A tryptophan lies among the β-strands of the target, a small heat shock protein (SHSP) domain-containing protein from flowering plants (Mesangiospermae), at a site that also includes phenylalanines, charged side chains and a short stretch of loop.

Target sequence: MTNTTSKDVAAFTDAKVDWRETPEAHVFKADLPGLKKEEVKVEVEDGNILQISGKRSSENEEKNDKWHRVERSSGKFMRRFKLPENAKVEEVKASMEKGVLSVTVPKMPERKPEVKSIDISG

Starting minibinder, 67 residues: SLRKQIEYYEYRVIYANPEIESAHMFLRSPTLSKKERASYRRDIRRNTRLIAEYEAILAELRARLAQ

Predicted starting complex, target first:
């Protein structure tokens, strides 16, 4: 019986997440095939940690005891990202479509130098 | 029990890995300050050391469990 091993830990953390930075946002995309959006959570912890978590389900069996073979492991996953300081964590938006979770974290506007014109007298 | 100890250290590895991955991702950002870059590098070093310690413990615990 080898079901509680390093392999189980890797499966628990094996949600692949891509990150892309645009001028306006940090965008995360997670490929979560087979999960419903109700099985996925997107949370912000301590004001700066983005957490994406969920549980893969083996609910493919029919009721009435007929088991459809489901060999993929059922497990939880969790990914945590300590966001950089320019992230507007209060404006995070998430959506899920076709098994892909998209999380958009807007960036704070780039601060422009203040320029003041000085009149020259004389 | 051995199984509970294994679960504990597996959890510790799970929580350390995301910080390493996050730090590597954000170190690619052109908008990070020098201070933020240093902070992410420290996080990588610290969590890498922790994972190595936890995996050594896990290897010993798993070997004991297999007997």
């Amino acid at each position: 019986m080898t079901n509680t091993t390093s392999k189980d830990v890797a499966a628990f953390t094996d949600a692949k997440v891509d990150w892309r930075e645009t001028p306006e946002a940090h965008v995360f995309k997670a490929d979560l095939p087979g999960l419903k959006k109700e099985e996925v959570k997107v949370e912000v912890e301590d004001g700066n940690i983005l957490q994406i978590s969920g549980k893969r389900s083996s609910e493919n069996e029919e009721k009435n005891d007929k088991w459809h073979r489901v060999e993929r492991s059922s497990g939880k996953f969790m990914r945590r990202f300590k966001l950089p300081e320019n992230a507007k964590v209060e404006e995070v938006k998430a959506s899920m479509e076709k098994g892909v979770l998209s999380v958009t974290v807007p960036k704070m506007p780039e601060r422009k130098p203040e320029v003041k014109s000085i009149d020259i007298s004389g | 029990s051995l199984r509970k100890q294994i679960e504990y250290y597996e959890y510790r590895v799970i929580y350390a890995n995301p910080e390493i991955e996050s730090a590597h991702m954000f170190l690619r950002s052109p908008t990070l300050s020098k201070k933020e870059r240093a902070s992410y590098r420290r996080d990588i070093r610290r969590n890498t050391r922790l994972i190595a310690e936890y995996e050594a413990i896990l290897a010993e615990l798993r070997a004991r469990l297999a007997q």

All structures and outcomes described here are model predictions rather than experimental findings. Each variant makes one swap in the binder and is compared with the parent, the best design so far. Residues belong to the binder unless identified as the target's.

## Variant 1: position 30

Tyrosine goes in place of Pro30, a loop residue whose contacts are unknown because the model cannot dock the starting design reliably. The variant is inferior by the score. Its placement is also uncertain, so no contact explains the loss.

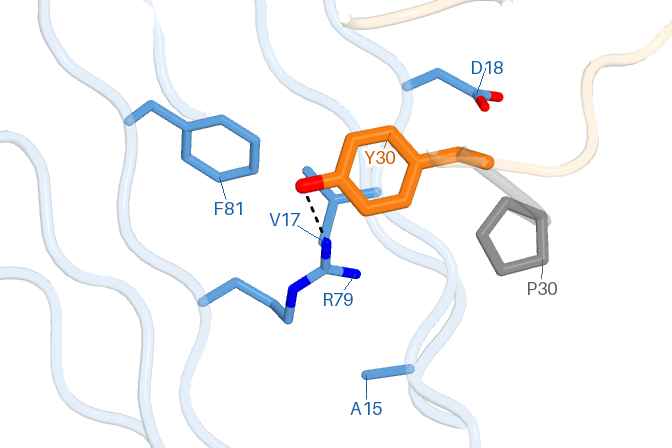
Tyrosine (orange) in place of Pro30 (gray), with the old binder overlaid on the new pose and target Ala15, Val17, Asp18, Arg79 and Phe81 in blue. These views use one predicted model apiece and draw its polar contacts as dashes; the text goes by what most predictions agree on, which may be fewer bonds.

## Variant 2: position 24

Glutamine in place of His24 alters a first-helix residue with no established partner. The swap is predicted to be neutral, and the binder still has no settled position.

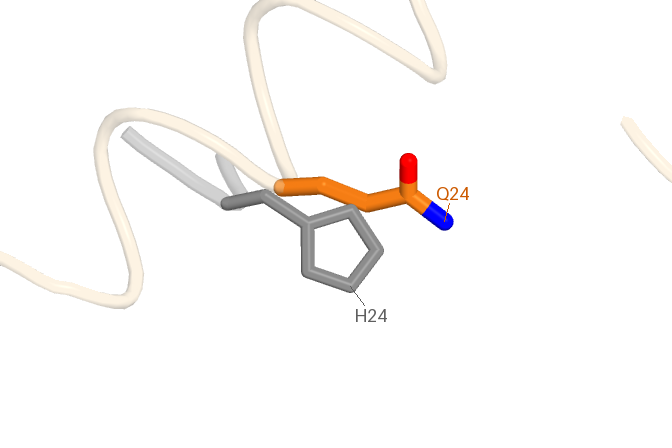
Glutamine in place of His24, with no target residue near enough to draw.

## Variant 3: position 25

Next comes isoleucine in place of Met25, also in the first helix and without known contacts. By the model, this variant is less likely to bind. The docking remains too uncertain to suggest why.

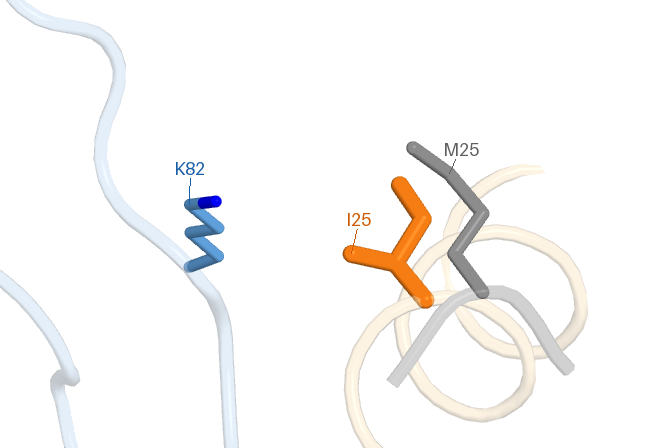
Isoleucine in place of Met25 near target Lys82, with the old binder overlaid on the new pose.

## Variant 4: position 36

Arginine in place of Glu36 reverses a charge in the second helix, where partners are likewise undefined. Predicted binding is weaker. No dependable complex emerges, and the starting design remains the parent.

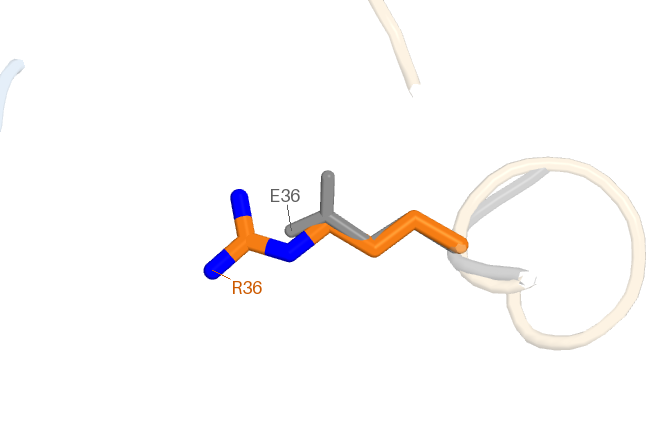
Arginine in place of Glu36, with the old binder overlaid on the new pose and no target residue nearby.

## Variant 5: position 15

Lysine in place of Tyr15 removes a first-helix aromatic ring with no assigned contacts. The swap is predicted to be beneficial and is carried forward. The binder now docks credibly, with Lys15 against target Arg80. Since both are positive, the gain may reflect lysine's slender, flexible shape more than its charge.

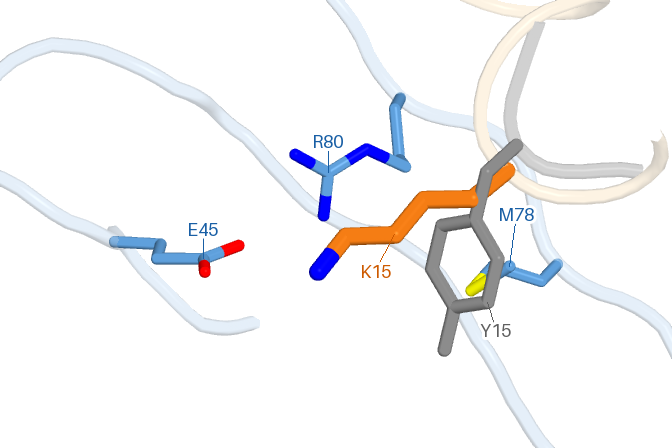
Lysine in place of Tyr15, with target Glu45, Met78 and Arg80.

## Variant 6: position 22

Tyrosine is put in place of Ser22, which rests against target Phe81 from the first helix. Predicted binding is far weaker. The docking becomes uncertain, probably because a large ring cannot fit where the helix approaches the target strand.

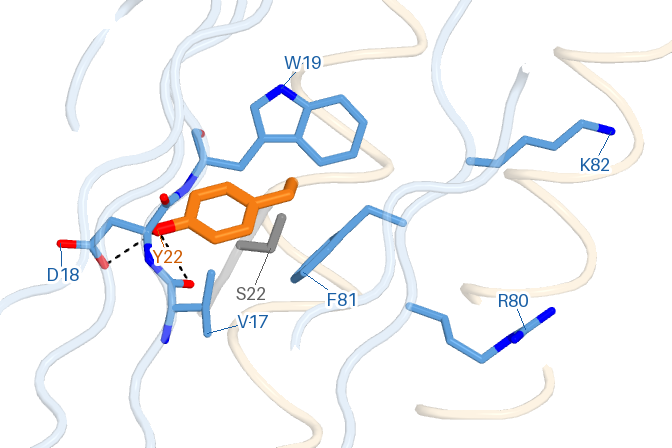
Tyrosine in place of Ser22, with target residues including Trp19, Arg80, Phe81 and Lys82.

## Variant 7: position 36

Histidine stands in place of Glu36, which hydrogen-bonds to the backbone of target Glu85 despite their neighbouring negative charges. This variant is inferior by the score. It cannot be placed reliably, suggesting that the backbone bond outweighs any relief from repulsion.

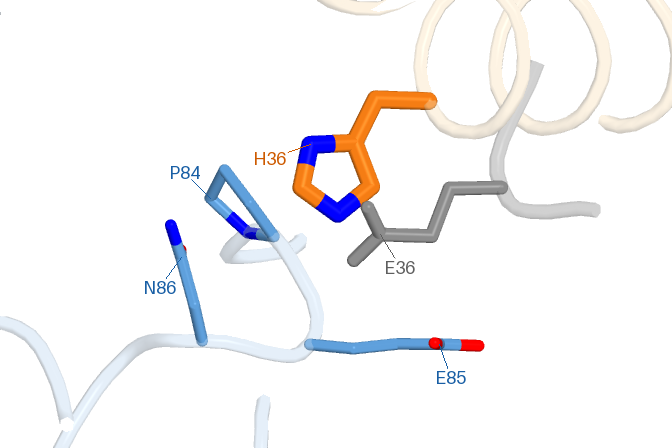
Histidine in place of Glu36, with target Pro84, Glu85 and Asn86.

## Variant 8: position 15

Tryptophan in place of Lys15 removes the positive charge lying against target Arg80. The model finds the variant less likely to bind and no longer settles on a complex. Tyrosine and tryptophan both trail lysine, so bulky aromatics appear ill suited here.

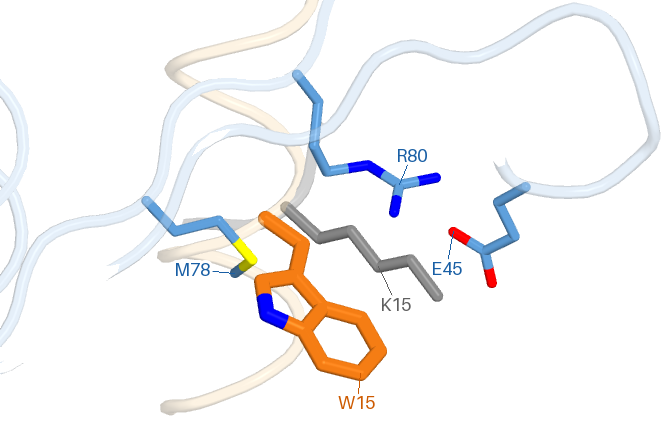
Tryptophan in place of Lys15, with target Glu45, Met78 and Arg80.

## Variant 9: position 32

Alanine in place of Leu32 shortens a loop side chain that touches target Pro84. The swap is predicted to be strongly deleterious, and the binder loses its defined position. Leucine may supply a nonpolar contact, or support for the loop, that a methyl group cannot.

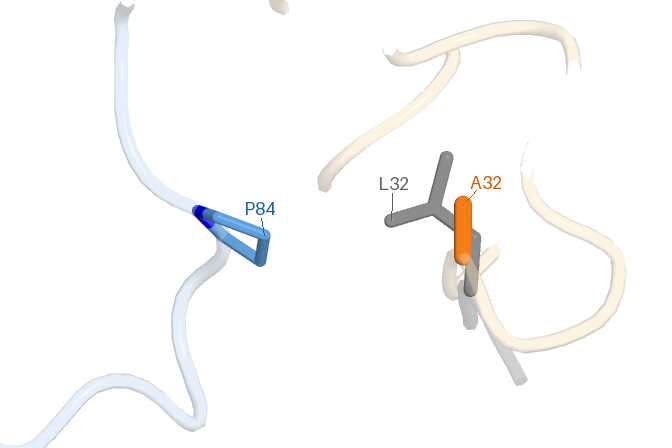
Alanine in place of Leu32, beside target Pro84.

## Variant 10: position 36

Aspartate in place of Glu36 shortens the acid that bonds to the backbone of target Glu85. Predicted binding is stronger, and this variant becomes the parent.

Asp36 keeps the hydrogen bond and the nearby like charge, while settling against target Pro84 and Glu85. Elsewhere, Lys15 gains a salt bridge to target Glu45, Lys35 gains one to target Glu85, and Asp43 meets target Lys82. Unlike arginine or histidine, aspartate preserves the carboxylate, and its shorter reach plausibly draws the surfaces together.

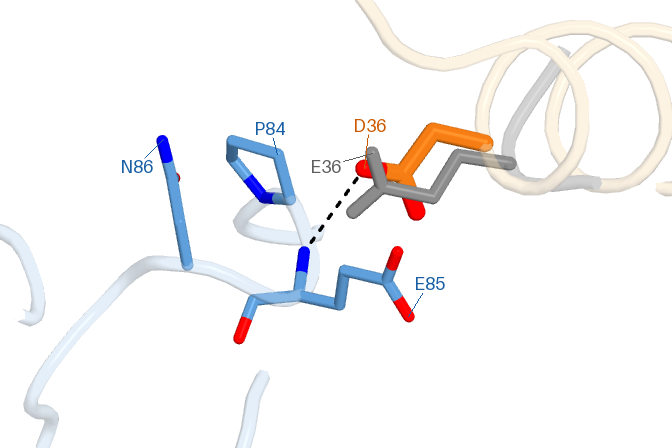
Aspartate in place of Glu36, with target Pro84, Glu85 and Asn86.

## Variant 11: position 25

Isoleucine is again put in place of Met25, which now lies against target Trp19 and Phe81. The swap is predicted to be deleterious. Ile25 touches only the tryptophan, suggesting that a shorter, branched chain cannot span both rings.

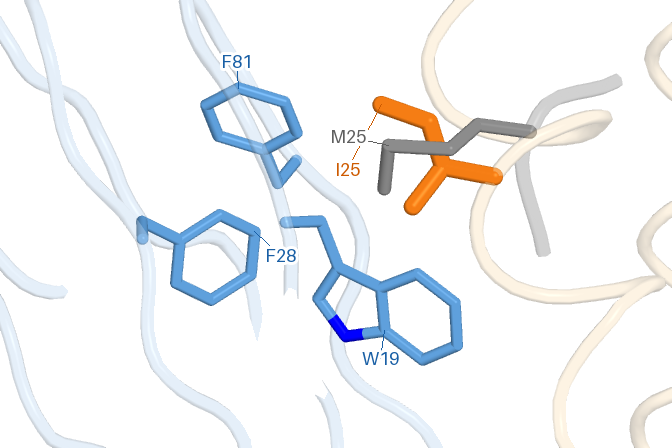
Isoleucine in place of Met25, with target Trp19, Phe28 and Phe81.

## Variant 12: position 31

Tyrosine goes in place of Thr31, a loop residue hydrogen-bonded to target Glu21. Predicted binding is about the same, and the parent stays. Tyr31 leans on that glutamate without the bond, so either the contacts compensate or neither matters much.

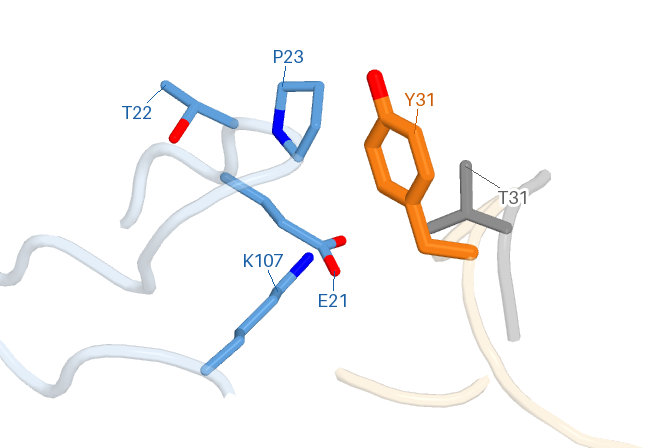
Tyrosine in place of Thr31, with target Glu21, Thr22, Pro23 and Lys107.

## Variant 13: position 25

Arginine in place of Met25 brings a charge to the contact with target Trp19 and Phe81. By the model, the variant is far less likely to bind, and its placement is unreliable. Taken with the isoleucine result, this implies a need for both reach and nonpolar character.

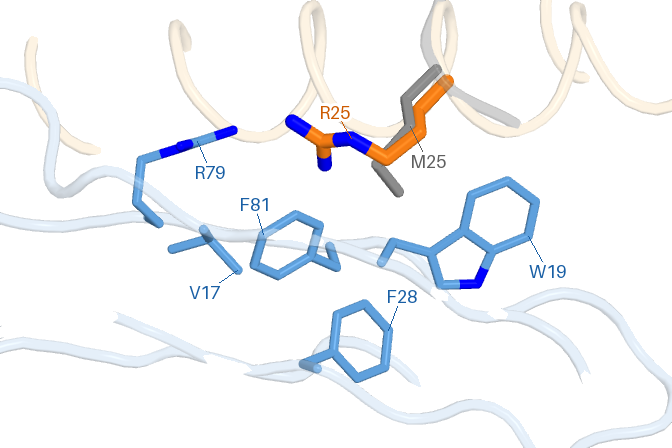
Arginine in place of Met25, overlaid on the parent's pose, with target residues including Trp19, Phe28 and Phe81.

## Variant 14: position 35

Arginine stands in place of Lys35, a second-helix residue that touches target Glu85 and forms a salt bridge with it. The variant is superior by the score and becomes the parent. Arg35 makes the same contacts, while Ser29 loses a hydrogen bond to target Glu21 and Asp43 loses its packing against target Lys82. These changes do not explain the gain.

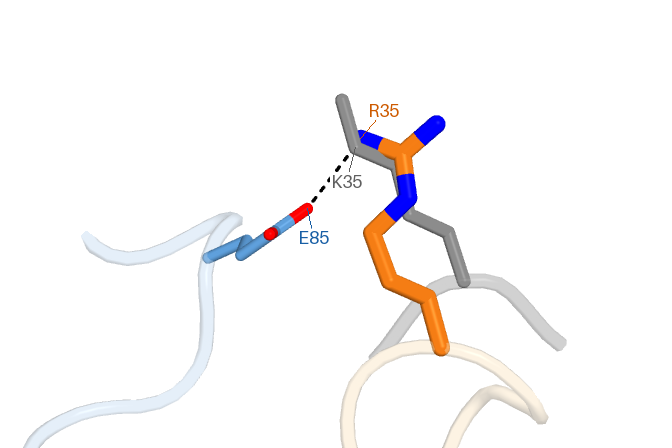
Arginine in place of Lys35, beside target Glu85.

## Variant 15: position 19

Leucine goes in place of Glu19, which extends from the first helix to lie along target Arg80 in a salt bridge. Predicted binding is far stronger, and the swap is kept.

Leu19 still rests on target Arg80, and Lys15 gains a backbone hydrogen bond with that arginine. A likely reason is that leucine covers the arginine's hydrocarbon stem without the cost of stripping water from a carboxylate, a cost that salt bridges do not always repay.

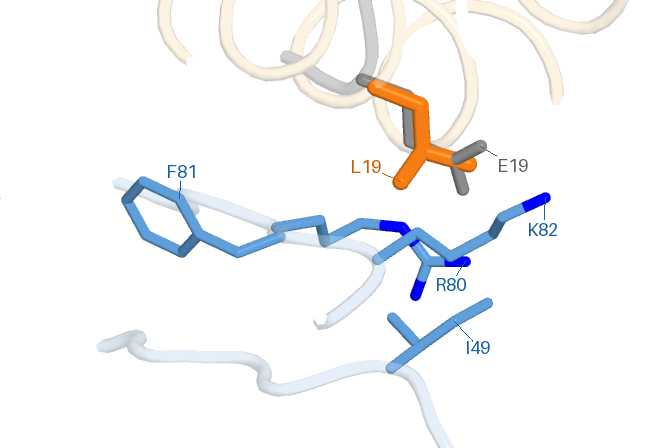
Leucine in place of Glu19, with target Ile49, Arg80, Phe81 and Lys82.

## Variant 16: position 19

Phenylalanine in place of Leu19 enlarges the nonpolar group on target Arg80. The result is far inferior by the score. Phe19 contacts target Ile49 and Lys82 instead, and the backbone bond between Lys15 and target Arg80 disappears. Ser29 and Thr31 gain hydrogen bonds to target Glu21, but these apparently cannot offset a ring that disturbs the fit around the arginine.

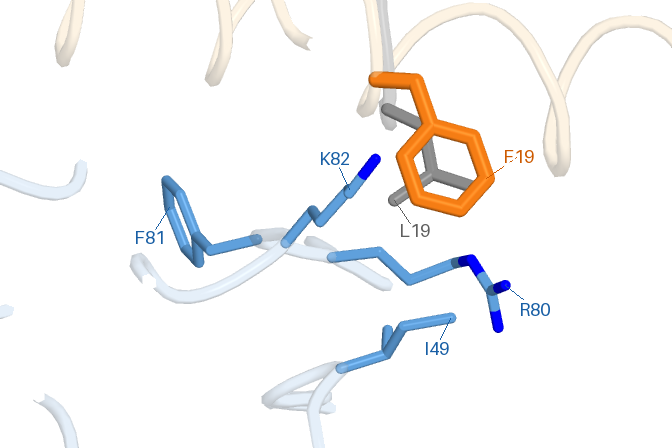
Phenylalanine in place of Leu19, with target Ile49, Arg80, Phe81 and Lys82.

## Variant 17: position 35

Tyrosine is put in place of Arg35, the salt-bridge partner lying against target Glu85. The swap is predicted to be neutral and is not kept. Tyr35 touches the glutamate without pairing charges, which suggests that this bridge is dispensable.

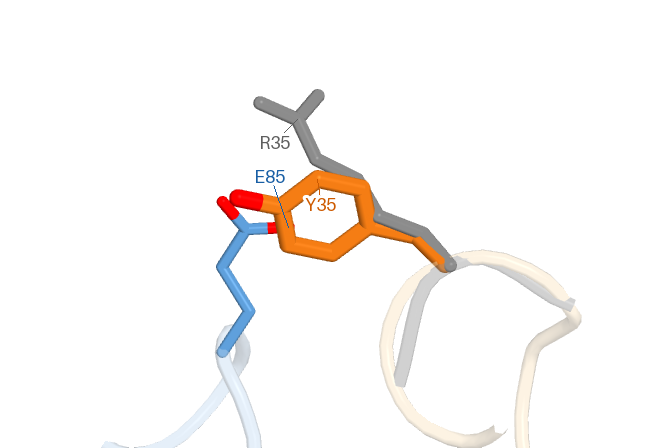
Tyrosine in place of Arg35 beside target Glu85, with the old binder overlaid on the new pose.

## Variant 18: position 35

Lysine in place of Arg35 restores the original residue at the salt bridge with target Glu85. Predicted binding is essentially unchanged, so arginine stays. Lys35 retains both packing and bridge, and arginine's earlier advantage may depend on the rest of the design, which now includes Leu19.

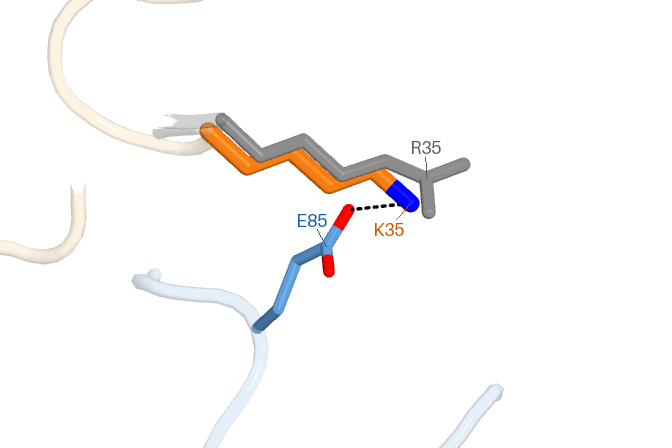
Lysine in place of Arg35, beside target Glu85.

## What the predictions favor

The best design is variant 15, which the model docks confidently and finds far more likely to bind than the start. It carries lysine in place of Tyr15, leucine in place of Glu19, arginine in place of Lys35 and aspartate in place of Glu36.

Final sequence: SLRKQIEYYEYRVIKANPLIESAHMFLRSPTLSKRDRASYRRDIRRNTRLIAEYEAILAELRARLAQ

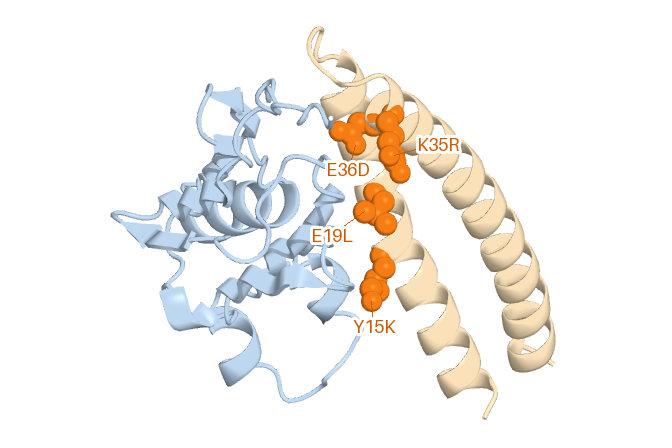
The final complex, with the target pale blue, the binder pale orange and side chains that differ from the start as orange spheres.

Around target Arg80, the predictions favor a flexible lysine at binder position 15, which also reaches target Glu45, and a medium-sized aliphatic residue at 19. They favor a small residue at 22, where serine bonds to the backbone of target Arg80 and touches target Phe81. Pro18, never varied, adds packing against target Arg79 and Arg80.

The target's aromatic patch appears to want nonpolar cover. The unbranched Met25 spans target Trp19 and Phe81, while Phe26 contacts both along with target Phe28 and Pro84, and Ser29 borders the tryptophan. Neither Phe26 nor Ser29 is tested by a swap.

At the target's Pro84 and Glu85, the model prefers a short acid at binder position 36, and accepts arginine, lysine or tyrosine at 35 in the final design. It also favors keeping Leu32, although that residue is not among the final contacts. Ser39, Tyr40 and Asp43, all untested, hold target Lys82 through hydrogen bonds and a salt bridge.

The predictions argue against aromatic rings at binder positions 15, 19 and 22, isoleucine or arginine at 25, alanine at 32, and histidine or arginine at 36. Overall, they favor side chains sized for a close fit over the preservation of every salt bridge.